# Mutating a nanobody against a Flavobacterium KTSC domain

The target was a KTSC domain-containing protein from Flavobacterium sp.

Target sequence: MKIFYTLLLLFLISNNSYSQNNCDQLPYSFSSYNEALKLVGNAKFSFVDYLNTSKSTVIQGAKYYSCDNKSGFMIIGVNNQRYIHQGVPINVWNNFKTAGSFGSFYNIYIKNNYQLSLK

Starting nanobody (numbered sequentially, not by an antibody scheme): QVQLVESGGGSVQAGGSLRLSCAASGSTSGIKQIGWYRQAPGKQRELVAAIFDGIGTKYADFVKGRFTISRDNAKNTVYLQMNSLKPEDTAVYYCKAAMPVGPDSDDAYEYWGQGTQVTVSS

Predicted structure:
């Protein structure tokens, strides 16, 4: 009698799921910048976008992560340091991508205006 | 060079209103951000409201519709209308302007006024 072993195998396969969290499960506040970088970097977002900053000597890449296509996190390299910003409106991100100077735009429009929420 | 002069601060009872003014002078045509920050005793300076050229206006969450920033381009003056004031709004309010250093620079100039005291009593 071999008829029931196939159903058990299908149950085991269907119970294996990815452990990647959806972006709506992220906390509003983080215990540290390193925690935020890990959680945001590993979560699934509905919109992810990149800025090629090869023309800038100061800005060393930027990535935008949005759960709702309205606001999101931004992870940016500045002078060999990584920073994470929270609550960056998508129109700010879109204007950043077209800026004549990425460093000037970041310093004027983003830095100190969209700070990560820490516990 | 840009010079910023604040006025309109003072003392008011809770629920009252004040209107702050920031007159900008000098080389103002390059300003990309102008707005208001505040600093209460023992706290870091924080954004209240700002106008960002080409993007729009940002208000801090604590404003909750009580304050309105506006600009008179003819007078090079930015205003902060503060309504429904609370004791927790007590702080020194600073006008700030920012502009690019130049077309080929990644830096920005920041200019600050001297600050104006706002005191809200219960």
């Amino acid at each position: 009698m071999k008829i029931f072993y196939t159903l058990l195998l299908l149950f085991l396969i269907s119970n294996n799921s990815y452990s990647q969290n959806n972006c709506d499960q992220l906390p509003y506040s983080f215990s540290s910048y390193n925690e935020a970088l890990k959680l945001v970097g590993n979560a699934k977002f509905s919109f992810v976008d990149y800025l090629n900053t090869s023309k800038s000597t100061v800005i060393q890449g930027a990535k935008y992560y949005s759960c709702d296509n309205k606001s999101g996190f931004m992870i940016i390299g500045v002078n060999n340091q990584r920073y994470i910003h929270q609550g960056v409106p998508i129109n700010v991100w879109n204007n950043f991508k077209t800026a004549g100077s990425f460093g000037s735009f970041y310093n004027i429009y983003i830095k100190n205006n969209y700070q990560l929420s820490l516990k | 060079q840009v010079q910023l002069v604040e006025s309109g601060g003072g003392s008011v009872q809770a629920g009252g209103s004040l209107r702050l003014s920031c007159a900008a002078s000098g080389s103002t045509s390059g300003i990309k951000q102008i707005g208001w920050y505040r600093q209460a005793p023992g706290k870091q300076r924080e954004l209240v409201a700002a106008i960002f050229d080409g993007i729009g206006t940002k208000y801090a969450d604590f404003v909750k519709g009580r304050f309105t920033i506006s600009r008179d381009n003819a007078k090079n003056t930015v205003y902060l209308q503060m309504n429904s004031l609370k004791p927790e709004d007590t702080a020194v309010y600073y006008c700030k302007a920012a502009m690019p250093v130049g077309p080929d620079s990644d830096d920005a100039y920041e200019y600050w006024g001297q600050g104006t005291q706002v005191t809200v009593s219960s």

All structures and binding effects here, however plausible, are computed predictions rather than measurements.

## 1. p.Gly54Asn and p.Asp106Gly

Introduced into the binder, p.Gly54Asn and p.Asp106Gly lowered the predicted affinity. Gly54, in CDR2, had made no lasting contact, but Asp106, in CDR3, had been well connected. It hydrogen-bonded to the target's Ser56 and Ser101, rested against Val58 and Gly103, and made further bonds involving backbone atoms with Gly103, Ser104 and Asn107.

The variant could not be placed reliably on the target. Glycine has no side chain to offer that polar site, which made it the likelier culprit, though the mutations were not tested separately. The starting nanobody remained the baseline.

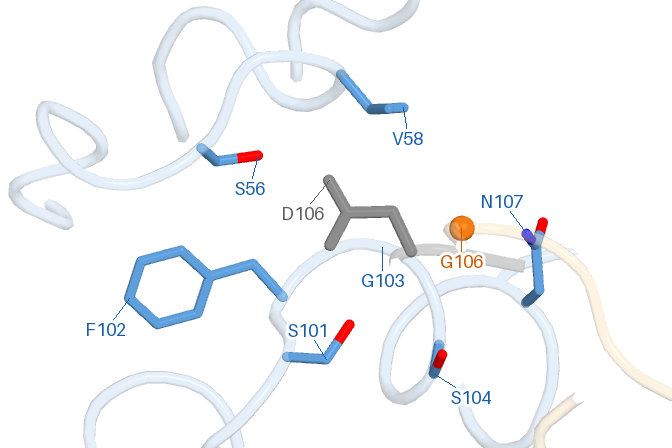
The site of p.Asp106Gly near the target's Ser56, Val58 and Ser101, with the old side chain in gray, the new residue in orange and target residues in blue. The close-ups each come from a single predicted structure, whose polar contacts are dashed; a bond that most other predictions lack is treated as absent in the text.

## 2. p.Ala98Arg

Predicted binding to the target under p.Ala98Arg was impaired. Ala98, in CDR3, had set its methyl group against Ile108 on a target helix. With arginine there, no dependable bound arrangement emerged. A snug spot beside a hydrophobic residue probably had little room for a long side chain, and the mutation was dropped.

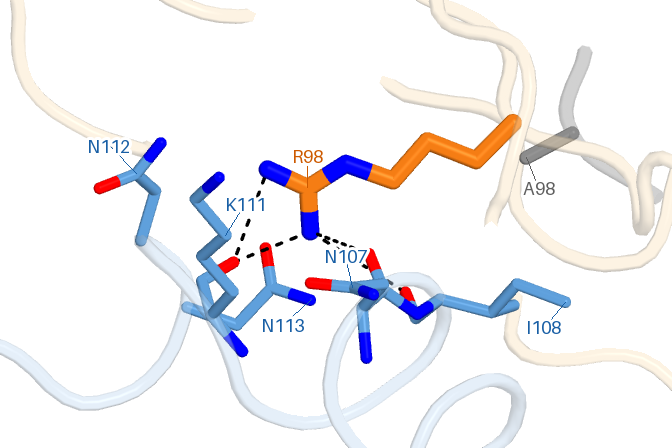
The p.Ala98Arg mutation with the target's Asn107, Ile108 and Lys111.

## 3. p.Ser105Lys and p.Asp106Gly

After p.Ser105Lys and p.Asp106Gly, the binder was predicted to bind more loosely. Ser105, in CDR3, had used its backbone to hydrogen-bond with the target's Ser101 and Ser104, something lysine could in principle also do. However, the Asp106 side chain was gone again, and the modelled complex was again uncertain. That shared loss cast suspicion on Gly106 without clearing Lys105. Neither mutation was kept.

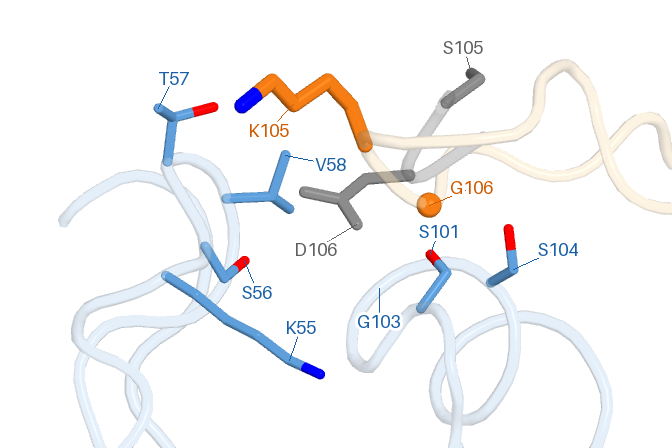
The p.Ser105Lys and p.Asp106Gly mutations with the target's Ser56, Ser101 and Ser104.

## 4. p.Ile55Phe and p.Asp106Glu

In the p.Ile55Phe and p.Asp106Glu variant, the modelled interaction with the target was strengthened. Phe55, in CDR2, lay against the same helical target residues as isoleucine had: Asn95, Phe105 and Tyr109. A flat ring may have suited this aromatic patch better.

Glu106 kept the negative charge on a longer arm. It held on to the target's Ser56, Val58, Gly103 and Ser104, gave up the bonds to Ser101 and Asn107, and reached both the side chain and backbone of Thr57.

Elsewhere, the binder's framework residue Tyr37 settled against the target's Asn112, and the backbone of its Arg45 bonded to the target's Gln115. The binder's Lys32 and Asp53 loosened their hold on the target's Tyr109. Neither mutation could be credited alone, and both entered the baseline.

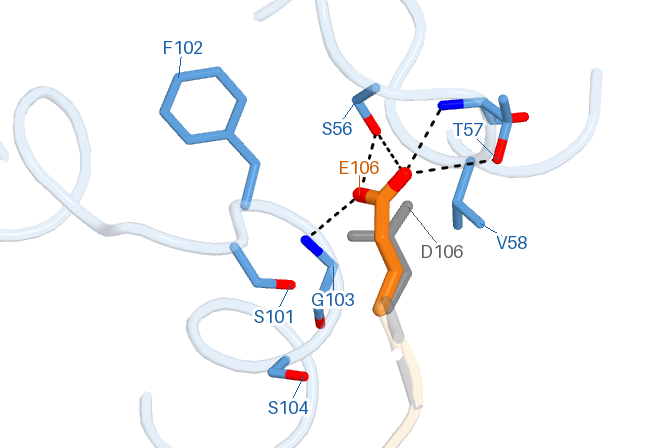
The p.Asp106Glu mutation with the target's Ser56, Thr57, Val58 and Gly103.

## 5. p.Met99Gln

For the p.Met99Gln variant, the predicted result was a loss of binding relative to the baseline. Methionine at this CDR3 position had only grazed the target's Ile108, and the more polar glutamine did the same. The contacts did not explain the loss. Met99 stayed.

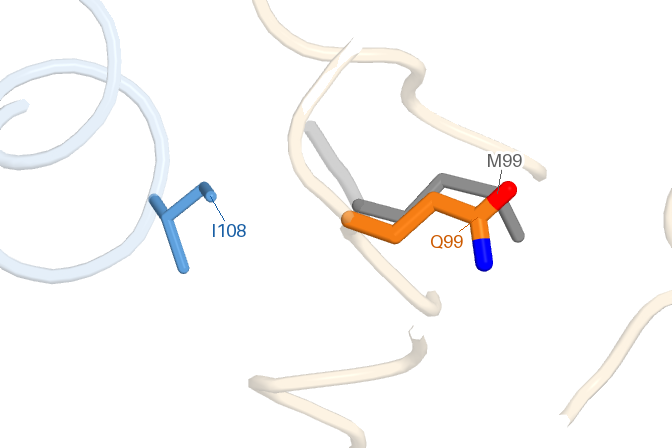
The p.Met99Gln mutation with the target's Ile108.

## 6. p.Ala98Val and p.Pro100Gly

Together, p.Ala98Val and p.Pro100Gly were expected to weaken binding sharply. Both original CDR3 residues had leaned on the target's Ile108, and the variant found no convincing position. Valine added branched bulk, while glycine removed proline's nonpolar ring and its restraint on the loop. Either could have spoiled the fit, and both were discarded.

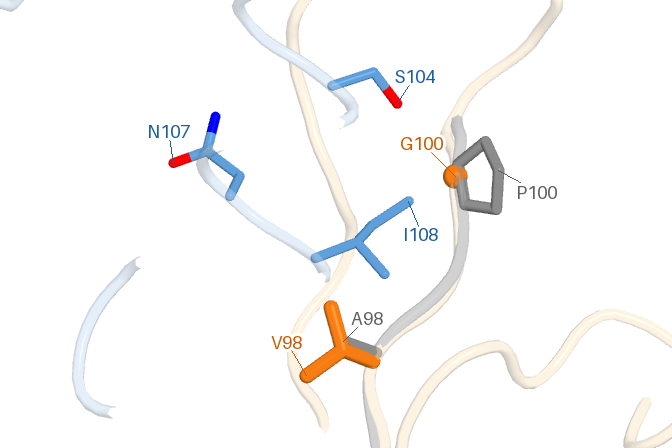
The p.Ala98Val and p.Pro100Gly mutations with the target's Ser104, Asn107 and Ile108.

## 7. p.Glu106Asn and p.Asp107His

Introduced into the binder, p.Glu106Asn and p.Asp107His gave a severely compromised predicted affinity. Glu106 had bonded to the target's Ser56 and Thr57, and the backbone of the binder's Asp107 to the target's Ser104. The pair removed neighbouring negative charges from CDR3, leaving no trustworthy model of the complex.

Asparagine is nearly aspartate's shape, so the result hinted that position 106 needed the charge itself, although histidine may have contributed. The baseline was unchanged.

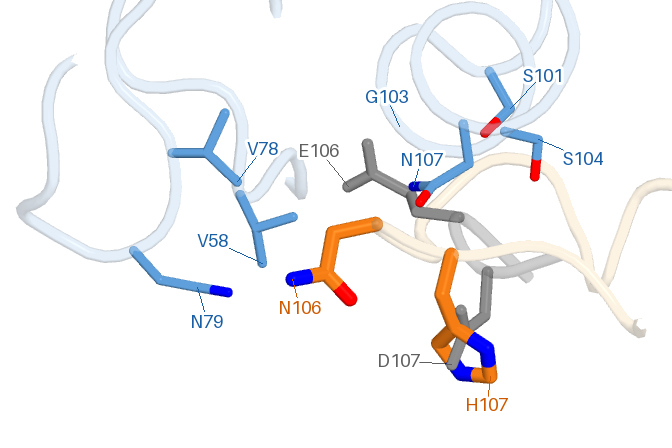
The p.Glu106Asn and p.Asp107His mutations with the target's Val58, Ser101, Ser104 and Asn107.

## 8. p.Lys32Asp and p.Phe55Leu

Computed binding to the target under p.Lys32Asp and p.Phe55Leu was badly impaired. Lys32, in CDR1, had brushed the target's Ile108 and Tyr109, while Phe55 had covered its Asn95, Phe105 and Tyr109. The variant's placement was too uncertain to read new contacts from.

Aspartate brought a short, oppositely charged side chain near a largely nonpolar surface, and leucine gave up the ring. Since isoleucine had worked at position 55 in the starting model, ring loss alone seemed an incomplete explanation. Neither mutation was retained.

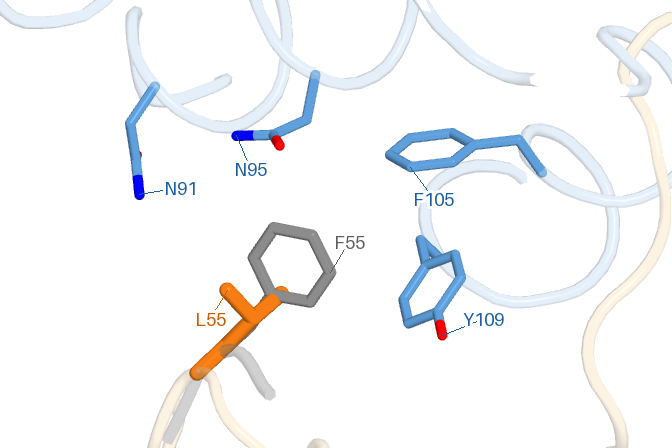
The p.Phe55Leu mutation, with the variant overlaid on the earlier design's pose, beside the target's Asn95, Phe105 and Tyr109.

## 9. p.Phe55Trp and p.Lys96Ile

After p.Phe55Trp and p.Lys96Ile, the binder was expected to hold the target less tightly. Tryptophan met the same target residues as phenylalanine, Asn95, Phe105 and Tyr109, so its larger ring found no new partner. At the base of CDR3, Lys96 had lightly touched the target's Asn112, whereas isoleucine made no persistent contact. These small differences did not show which mutation was responsible, and both were set aside.

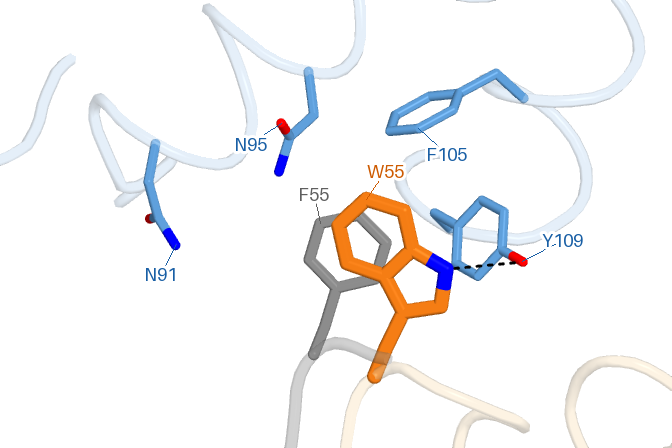
The p.Phe55Trp mutation with the target's Asn95, Phe105 and Tyr109.

## 10. p.Gln33Met and p.Lys58Arg

In the p.Gln33Met and p.Lys58Arg variant, the predicted interaction with the target grew stronger. Met33, in CDR1, only skimmed the target's Ile108 and Asn113, as glutamine had. Arg58, in CDR2, kept lysine's contact with Tyr114 in a target loop and added a hydrogen bond to the backbone of the adjacent Asn113.

Arginine's broad guanidinium group is well suited to reaching a backbone carbonyl. That offered a plausible reason for the gain, though it was not isolated from Met33. Both mutations joined the baseline.

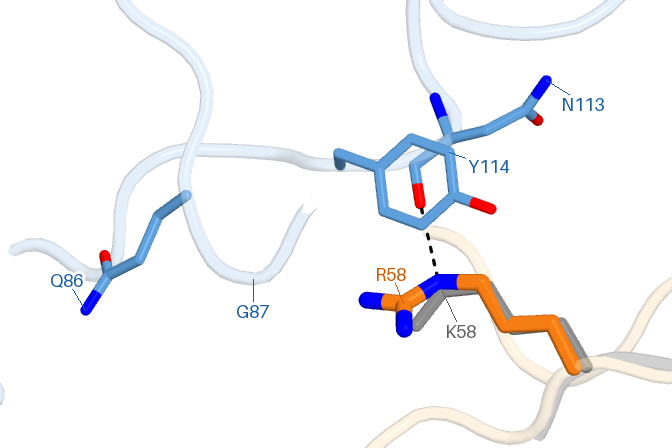
The p.Lys58Arg mutation with the target's Asn113 and Tyr114.

## 11. p.Lys96Thr and p.Glu110Asp

With p.Lys96Thr and p.Glu110Asp, the computed result was a large loss of binding against the baseline. The original CDR3 residues had made only glancing contacts, Lys96 with the target's Lys111 and Asn112, and Glu110 with its Asn107 and Lys111. Yet the variant had no well-defined binding position.

Such light contacts hardly explained so large an effect. The shorter side chains may have lost reach or altered the support for CDR3. Both were rejected.

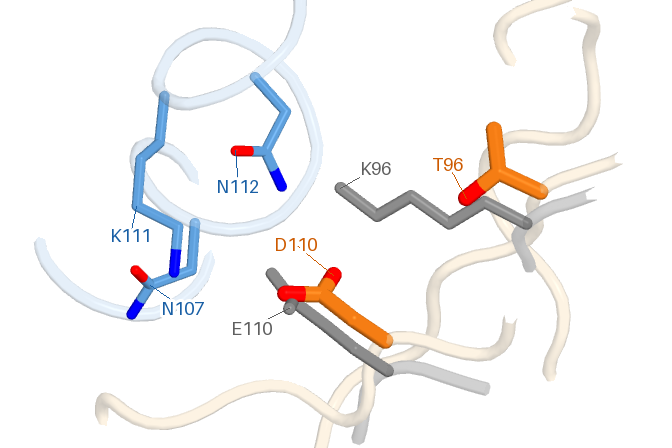
The p.Lys96Thr and p.Glu110Asp mutations with the target's Asn107, Lys111 and Asn112.

## 12. p.Ala98Met

The p.Ala98Met mutation was expected to weaken binding greatly. Alanine's close contact with the target's Ile108 gave way to an unreliable complex, even though methionine is a natural chemical partner for isoleucine. Alongside the arginine and valine designs, this suggested that space was the limit at position 98. Alanine stayed.

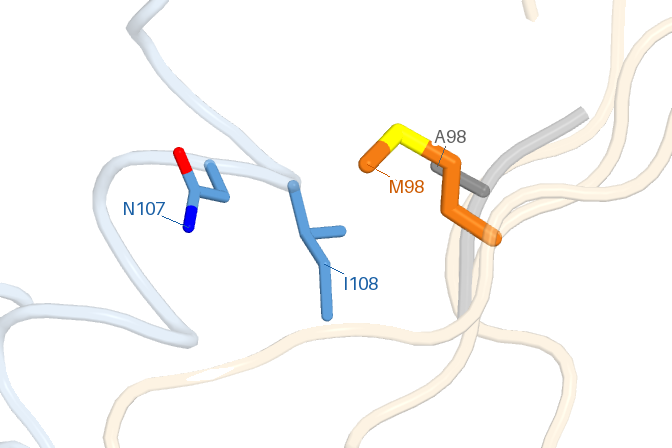
The p.Ala98Met mutation with the target's Asn107 and Ile108.

## 13. p.Glu106Arg

Introduced into the binder, p.Glu106Arg cut the predicted affinity steeply. Glutamate had bonded to the target's Ser56 and Thr57 and to backbone atoms of Thr57, Gly103 and Ser104. With arginine, the nanobody could not be positioned with confidence.

Hydroxyls and backbone amides can donate hydrogen bonds to a carboxylate, whereas arginine's side chain is bulky, positive and itself a donor. A site that wanted an acid would account for every variant tried here. Glu106 was kept.

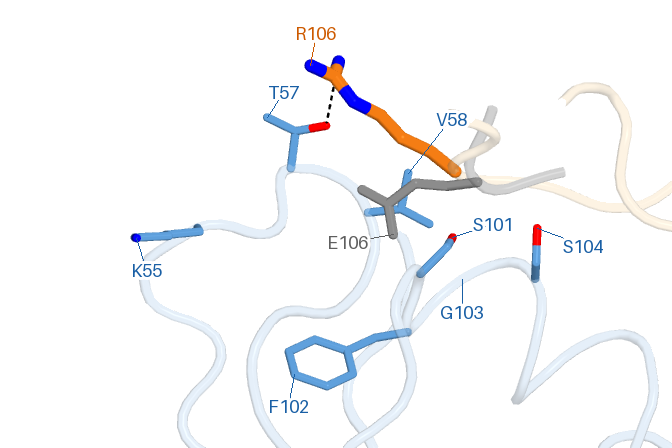
The p.Glu106Arg mutation with the target's Thr57, Val58, Gly103 and Ser104.

## 14. p.Asp107Asn and p.Ala108Ser

Modelled binding to the target under p.Asp107Asn and p.Ala108Ser was impaired. In the binder's CDR3, Asp107 had by now only brushed the target's Ser104 and Asn107, and its replacement brushed just Ser104. Ser108 still lay against the target's Ile108, but brought a hydroxyl to a nonpolar contact.

The binder's Glu106 also lost a hydrogen bond to the target's Thr57, suggesting that its neighbours helped position it. Either mutation could have caused this, and neither was carried forward.

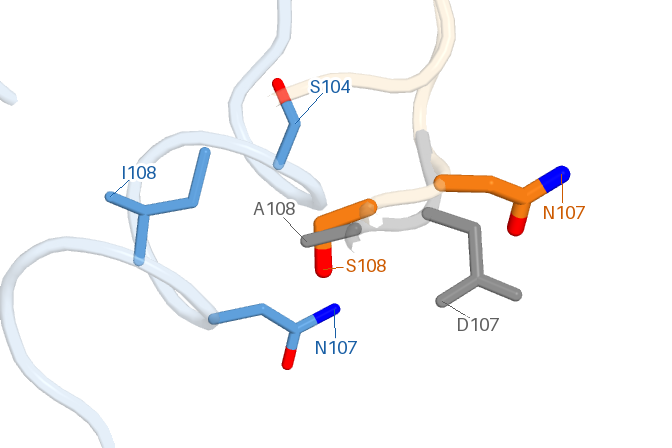
The p.Asp107Asn and p.Ala108Ser mutations with the target's Ser104, Asn107 and Ile108.

## 15. p.Gly54Lys

After p.Gly54Lys, the binder was predicted to bind much more tightly. Glycine had offered no lasting contact from this CDR2 position, while lysine lay against the target's Tyr109. The binder's neighbouring Asp53 also gained a hydrogen bond to that tyrosine.

Lysine's long hydrocarbon stem can cover an aromatic ring while its charged tip stays in water, and replacing glycine may also have steadied the loop. The earlier asparagine at this position had come with p.Asp106Gly, so it offered no clean comparison. Lys54 entered the baseline.

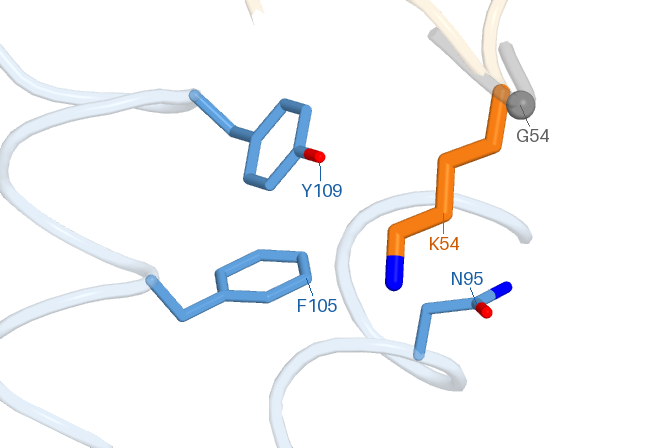
The p.Gly54Lys mutation with the target's Asn95, Phe105 and Tyr109.

## The resulting nanobody

Design 15 was the best overall, carrying p.Gln33Met, p.Gly54Lys, p.Ile55Phe, p.Lys58Arg and p.Asp106Glu. Its interface was modelled with confidence, and its predicted binding was far better than the starting nanobody's.

Final sequence: QVQLVESGGGSVQAGGSLRLSCAASGSTSGIKMIGWYRQAPGKQRELVAAIFDKFGTRYADFVKGRFTISRDNAKNTVYLQMNSLKPEDTAVYYCKAAMPVGPDSEDAYEYWGQGTQVTVSS

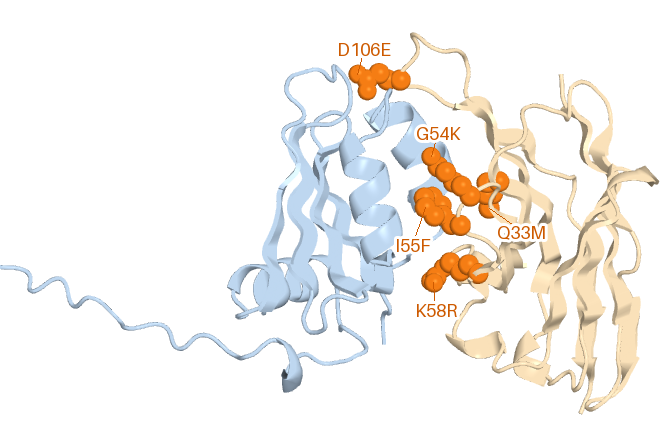
The whole final complex, with the target in pale blue, the binder in pale orange and the side chains that differ from the start as orange spheres.

## What this target wants from a binder

The predictions favored close coverage of the target's helical Phe105, Ile108 and Tyr109. On the binder, that meant phenylalanine at 55, lysine at 54 and a hydrogen bond from Asp53 to Tyr109, with Lys32 alongside. Compact, nonpolar Ala98, Pro100 and Ala108 suited the target's Ile108.

They also favored an acid at binder position 106, glutamate in the best design, facing the target's Ser56, Thr57 and Gly103. Along the target loop from Lys111 to Gln115, the final model paired the binder's Glu110 with Lys111 in a salt bridge and its Arg58 with Asn113 and Tyr114. The binder's Phe52 and framework residues Tyr37, Arg45 and Leu47 added support there.

The clearest things to avoid were extra bulk at binder position 98 and loss of the acid at 106. Designs that replaced Lys96, Met99 or Asp107 also had weaker predicted binding, mostly with a second mutation present, so a light contact was no guarantee that a position was free to change.